The target is a STAS domain-containing protein from Actinomycetes, and the sequence shown may be just one domain of it. The binding site spans a largely hydrophobic helical surface and neighbouring loops rich in aspartate and tyrosine.

Target sequence: MSLTWTTPQPGVARVHVAGDLDYDSADALTSGVDDRVRIGDLRELRVDCSDLAYCDSYGLSSLLMVRRRTASAGVPMHLDNRGPGLERLLRVTKTLDHLTGGTAGVREEQFDS

The binder is an antibody Fv, starting from: VH: EVQLVESGGGLVQPGGSLRLSCAASGFTFDDYSVSWVRQAPGKGLEWVATIYLYNGKTYYLDSVKGRFTISRDSSKNTLYLQMNSLRAEDTAVYYCAPGLYVGMGYWGQGTLVTVSS VL: DIQMTQSPSSLSASVGDRVTITCKASQNIGYNLAWYQQKPGKAPKTLIYLAAFLYTGVPSRFSGSGSGTDFTLTISSLQPEDFATYFCLQDYPKPSTFGQGTKVEIK

The prefixes H: and L: mark its heavy and light chains, and residues without a prefix belong to the target. Numbering runs sequentially along each chain, with no antibody scheme applied. All structures and binding outcomes here are computed, not measured. Each mutant is made from, and compared with, the best design so far, called the baseline.

## Mutant 1: L:L50F

What is the predicted effect of L:L50F, in CDR-L2, on binding to the target?

Result: Unfavourable; modelled binding suffers. L:Leu50 rests against Ser61 and Leu64 on a target helix, whereas the phenylalanine cannot be placed with confidence. A rigid ring may be too bulky here, but there are no reliable new contacts to confirm this. The baseline stays as it is.

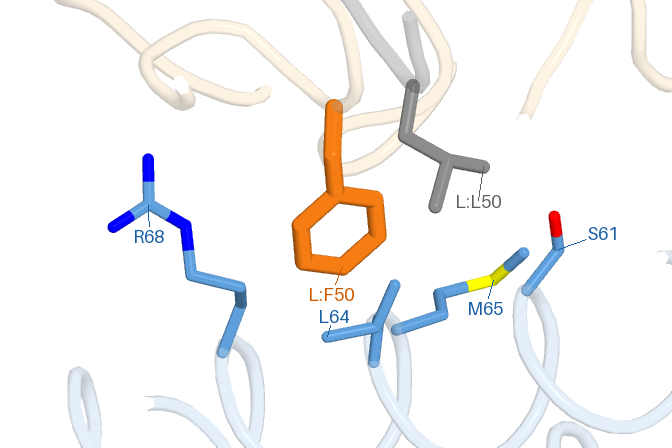
L:L50F beside Ser61, Leu64, Met65 and Arg68, with the old side chain in gray, the new one in orange and target residues in blue. Throughout, dashed lines are the polar contacts of just the one model drawn; a bond that most other predictions lack is treated as absent in the text.

## Mutant 2: L:N32W

Is L:N32W, in CDR-L1, positive, negative or null for predicted affinity?

Result: Negative, most likely. L:Asn32 forms a hydrogen bond with Ser61. With tryptophan in its place, the prediction settles on no dependable arrangement. Plausibly, a spot that suits a small amide has no room for an indole. The substitution is dropped.

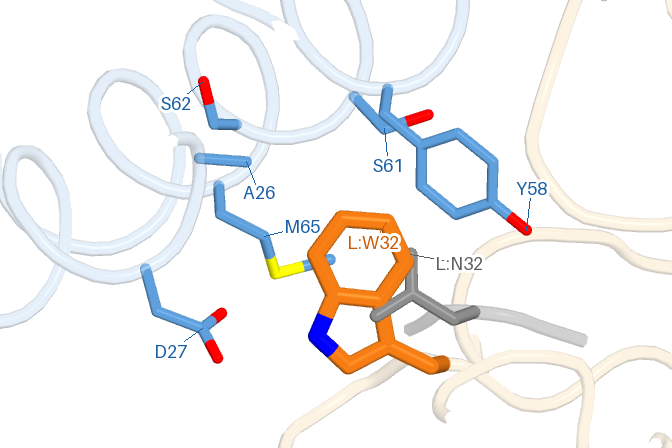
L:N32W with nearby target residues, including Tyr58, Ser61 and Met65.

## Mutant 3: H:Y52F

Does H:Y52F, in CDR-H2, favour or disfavour binding in the model?

Result: It favours it. H:Tyr52 packs against Tyr23 and Tyr58 and hydrogen-bonds to Tyr58. Phenylalanine gives up the bond but keeps the aromatic packing. The ring therefore seems to be what counts, and the hydroxyl may not repay the cost of taking it out of water. H:Y52F joins the baseline.

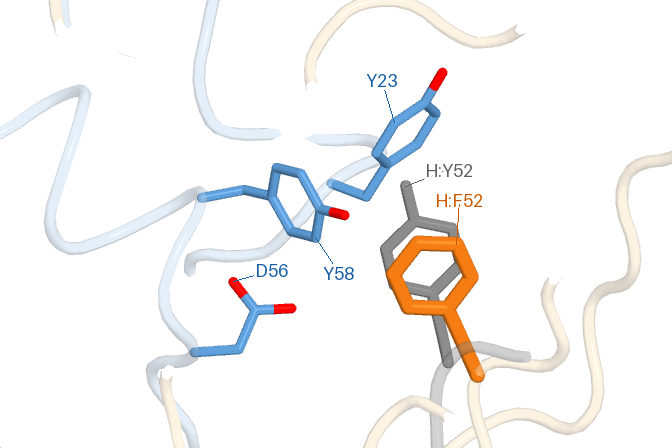
H:Y52F next to Tyr23, Asp56 and Tyr58.

## Mutant 4: L:A52L

Is predicted binding preserved, improved or reduced following L:A52L, in CDR-L2?

Result: Improved, by a wide margin. L:Ala52 lies against Phe111 in the starting design but has no consistent partner in the current baseline. Leucine only grazes His98, while L:Tyr31 gains packing against Ser61. The larger side chain may help seat the light chain on the helix, though such modest changes do not explain the size of the gain. L:A52L is carried forward.

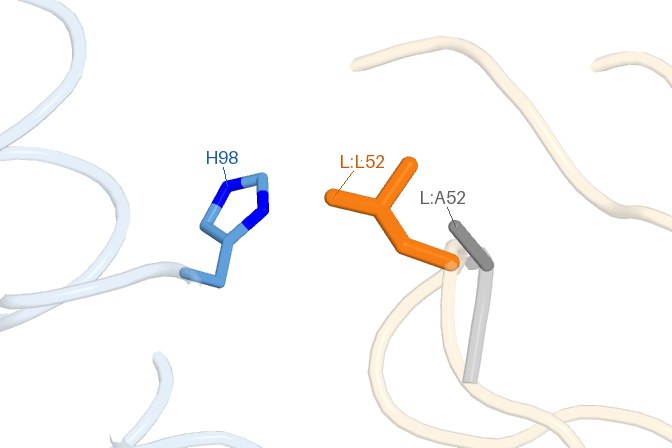
L:A52L near His98.

## Mutant 5: L:L50I

Is modelled binding diminished in the CDR-L2 mutant L:L50I?

Result: Yes, greatly diminished. In this baseline, L:Leu50 reaches Ser57, Leu60, Ser61 and Leu64. Isoleucine holds on to only Leu60 and Ser61, and L:Tyr31 stops packing against Ser61. The two side chains are equally large, but isoleucine branches closer to the backbone. Taken with the phenylalanine result, this suggests that the position needs leucine's shape as well as its hydrophobicity. Leucine stays.

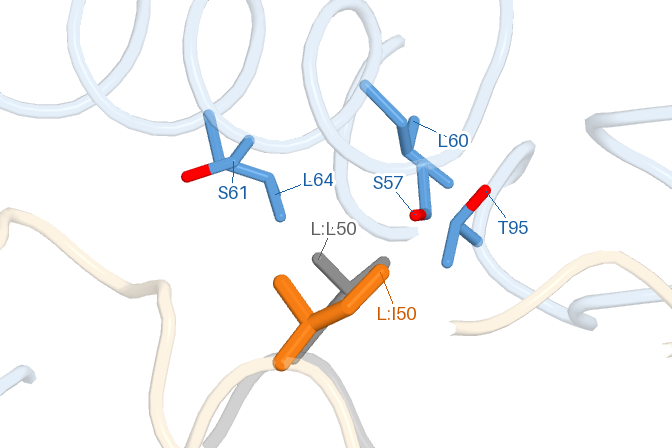
L:L50I among Ser57, Leu60, Ser61, Leu64 and Thr95.

## Mutant 6: L:F53L

Would L:F53L, in CDR-L2, make the binder better?

Result: Probably not; it looks worse in the prediction. L:Phe53 spreads across Leu64, Lys94, Thr95 and His98. Leucine retains only Thr95 and, along with L:Leu52, picks up Phe111. Meanwhile L:Tyr31 loses its packing and backbone hydrogen bond with Ser61, and L:Tyr49 loses its bond to the Thr93 backbone. The broad ring appears to hold this part of the light chain in position. The baseline keeps it.

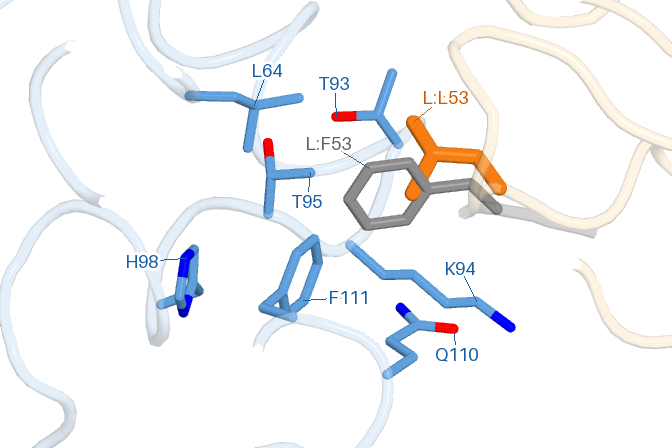
L:F53L with surrounding target residues, including Leu64, Lys94, Thr95, His98 and Phe111.

## Mutant 7: L:N32F

How is L:N32F, in CDR-L1, expected to affect binding?

Result: Very unfavourably; predicted binding suffers badly. Phenylalanine trades the asparagine's hydrogen bond to Ser61 for packing against Tyr58 and Ser61. Next door, L:Tyr31 loses both its backbone bond and its packing with Ser61. As with tryptophan, bulk is a likely problem: the ring finds contacts of its own but seems to displace its neighbour. It is not adopted.

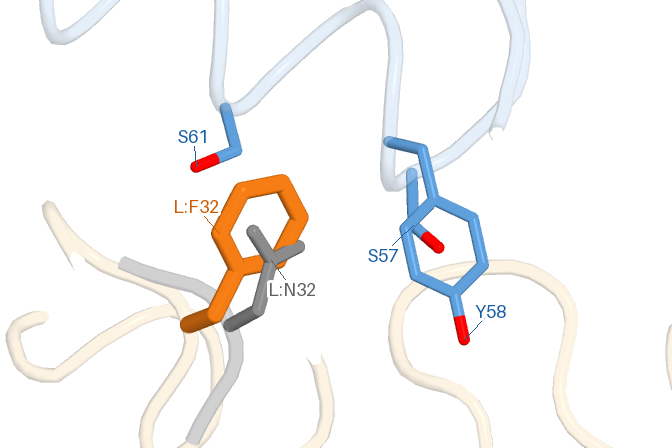
L:N32F facing Ser57, Tyr58 and Ser61.

## Mutant 8: L:N32D

Does L:N32D, in CDR-L1, rate as positive, negative or null for computed affinity?

Result: Strongly negative, most likely. Aspartate matches asparagine in size and still hydrogen-bonds to Ser61, so the contacts do not account for the drop. One possibility is the cost of partly burying a negative charge against an already acidic site. All the replacements tried are consistent with a need for a small, neutral, polar residue, and L:Asn32 remains.

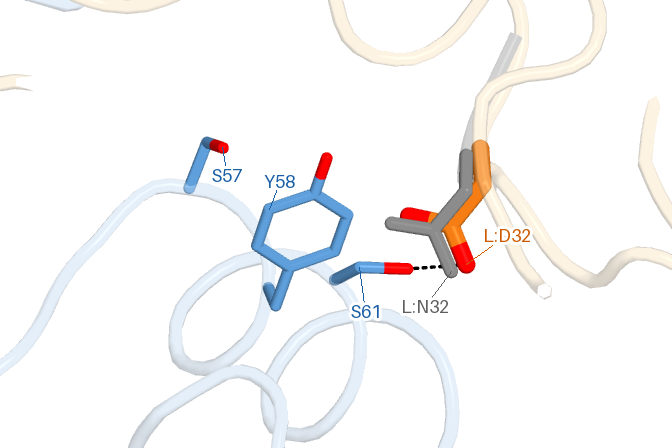
L:N32D alongside Ser57, Tyr58 and Ser61.

## Mutant 9: L:Y92I

Does the prediction favour or disfavour L:Y92I, in CDR-L3?

Result: It disfavours it heavily. L:Tyr92 packs against Tyr23, Asp27 and Tyr58 and hydrogen-bonds to Asp27. Isoleucine still meets the target tyrosines, but it is shorter, has no hydroxyl and loses Asp27 altogether. Farther off, L:Tyr31 no longer packs on Ser61, nor L:Phe53 on Lys94. The link to Asp27 probably helps anchor the light chain, although this mutant cannot separate the hydroxyl's role from the ring's. The baseline is unchanged.

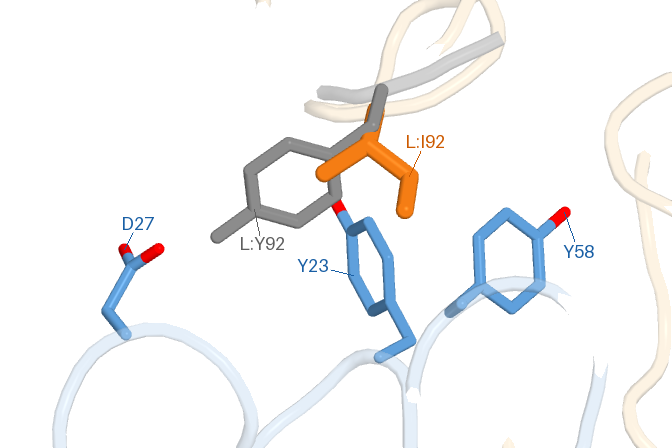
L:Y92I with Tyr23, Asp27 and Tyr58.

## Mutant 10: L:Y31T

After L:Y31T, in CDR-L1, is modelled binding preserved, improved or reduced?

Result: Sharply reduced. L:Tyr31 lies along the helix, covering Ser61, Leu64, Met65 and Arg68, while its backbone hydrogen-bonds to Ser61. Threonine makes hydrogen bonds to Ser61, including to its backbone, but supplies none of that packing. L:Ser67 gains contact with Arg68. These interactions apparently cannot replace a ring laid over a hydrophobic surface, and the mutant is discarded.

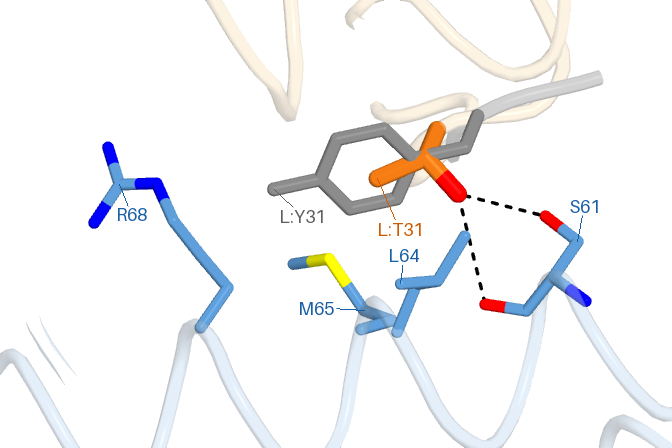
L:Y31T opposite Ser61, Leu64, Met65 and Arg68.

## Mutant 11: L:Y31K

Is predicted binding diminished in the CDR-L1 mutant L:Y31K?

Result: Yes, severely. Where tyrosine covers the helix from Ser61 to Arg68, lysine yields no trustworthy placement. A flexible, charged chain is probably a poor cover for Leu64 and Met65, and Arg68 could repel it, but both ideas rest on chemistry alone. Tyrosine is retained.

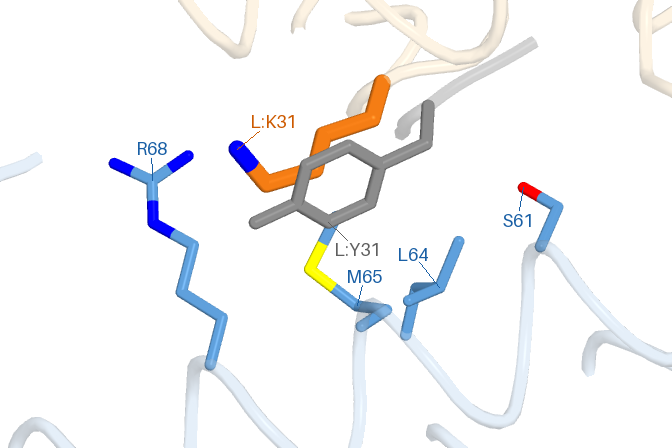
L:Y31K shown with Ser61, Leu64, Met65 and Arg68.

## Mutant 12: L:Y31F

Would L:Y31F, in CDR-L1, give a better binder?

Result: Probably not; predicted binding looks about the same. Phenylalanine keeps the packing on Leu64, Met65 and Arg68, while the packing and backbone bond with Ser61 disappear. This points to the six-membered ring as the useful feature, with the hydroxyl dispensable. It also cautions against blaming earlier declines solely on L:Tyr31 losing Ser61. With nothing gained, the baseline keeps tyrosine.

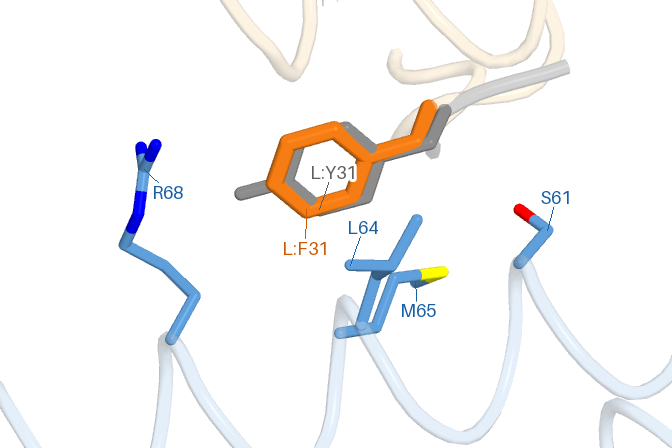
L:Y31F set against Ser61, Leu64, Met65 and Arg68.

## Mutant 13: L:Y31W

What does L:Y31W, in CDR-L1, do to computed binding?

Result: It is highly unfavourable; modelled binding falls steeply. Like phenylalanine, tryptophan packs on Leu64, Met65 and Arg68 and lets go of Ser61. The difference lies elsewhere: H:Tyr101 loses its packing on Leu89, and L:Phe53 its packing on Lys94. The larger ring may shift the whole Fv, which would make size as important here as aromatic character. The substitution is set aside.

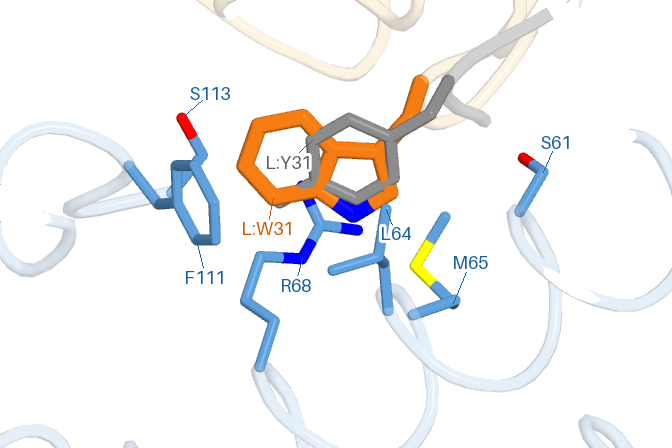
L:Y31W with target residues including Ser61, Leu64, Met65, Arg68 and Phe111.

## Mutant 14: L:P93R

For expected affinity, is L:P93R, in CDR-L3, positive, negative or null?

Result: Positive, most likely. L:Pro93 only brushes Tyr23. Arginine packs against that ring and forms a salt bridge with Asp27, pairing a long, positive side chain with an aromatic and acidic patch. L:Tyr92 gives up its packing on Tyr23 and Tyr58 but stays bonded to Asp27. The new interactions seem to outweigh that loss, and L:P93R enters the baseline.

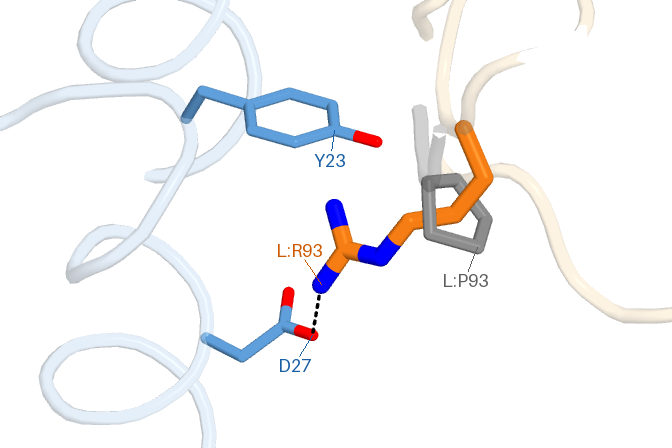
L:P93R beside Tyr23 and Asp27.

## Mutant 15: H:V102I

Is H:V102I, in CDR-H3, predicted to favour binding or disfavour it?

Result: Neither, it seems. H:Val102 makes only glancing contact with Ser57 and Thr93, and isoleucine just skims Thr93. The backbone of H:Asp31 gains a hydrogen bond to Tyr54, with no evident benefit overall. A residue so lightly engaged probably has little use for an extra carbon. Valine stays.

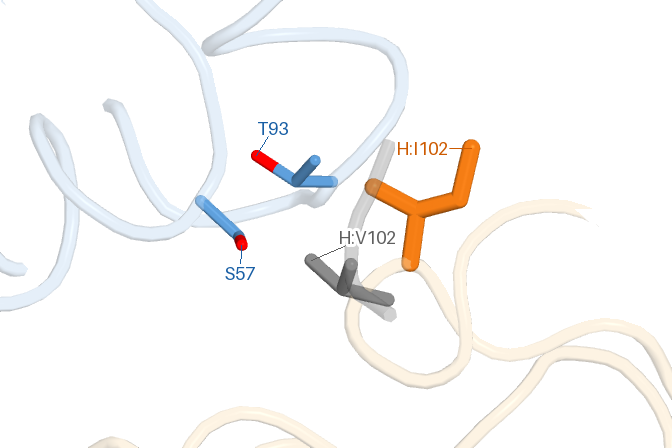
H:V102I near Ser57 and Thr93.

## The final design

The best design carries H:Y52F, L:A52L and L:P93R. It is predicted to bind far better than the starting Fv, and its interface is modelled with confidence.

Final sequences: VH: EVQLVESGGGLVQPGGSLRLSCAASGFTFDDYSVSWVRQAPGKGLEWVATIFLYNGKTYYLDSVKGRFTISRDSSKNTLYLQMNSLRAEDTAVYYCAPGLYVGMGYWGQGTLVTVSS VL: DIQMTQSPSSLSASVGDRVTITCKASQNIGYNLAWYQQKPGKAPKTLIYLALFLYTGVPSRFSGSGSGTDFTLTISSLQPEDFATYFCLQDYRKPSTFGQGTKVEIK

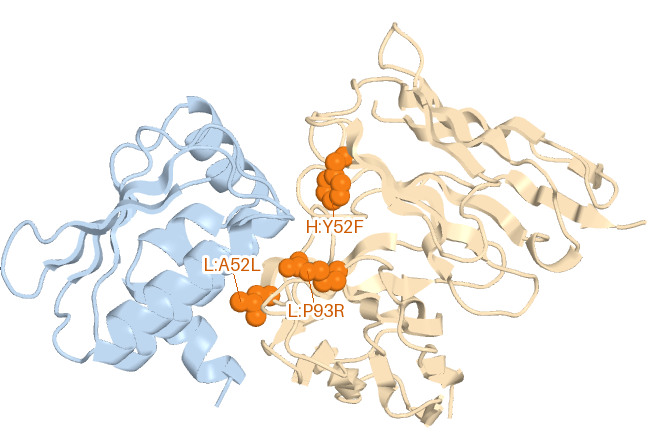
The final complex, with the target in pale blue, the binder in pale orange and the side chains that differ from the start as orange spheres.

## What this target wants

Along the helix from Ser57 to Arg68, the predictions favour closely fitted side chains. L:31 wants tyrosine or phenylalanine over Leu64, Met65 and Arg68. L:32 wants a neutral asparagine bonded to Ser61, and L:50 a leucine against Leu60, Ser61 and Leu64. L:53 does better with phenylalanine than leucine, bridging Leu64, Thr95 and His98. Leucine at L:52 is strongly favoured over alanine, although it makes little direct contact.

Around Tyr23, Asp27 and Tyr58, the predictions favour rings and well-placed polar partners: phenylalanine at H:52 against the target tyrosines, with tyrosine at L:92 and arginine at L:93 engaging Asp27. Other contacts in the final model go untested by substitution, including the salt bridge from H:Lys57 to Asp24 and the packing of H:Tyr101 on Leu89, Val92 and Thr93.

The predictions argue against extra bulk at L:31, L:32 and L:50, threonine or lysine at L:31, a negative charge at L:32, and isoleucine at L:50 or L:92. Even conservative substitutions can be costly beside the helix, while the modelled gains come from dropping a hydroxyl and from lengthening side chains at L:52 and L:93, where the baseline hardly meets the target.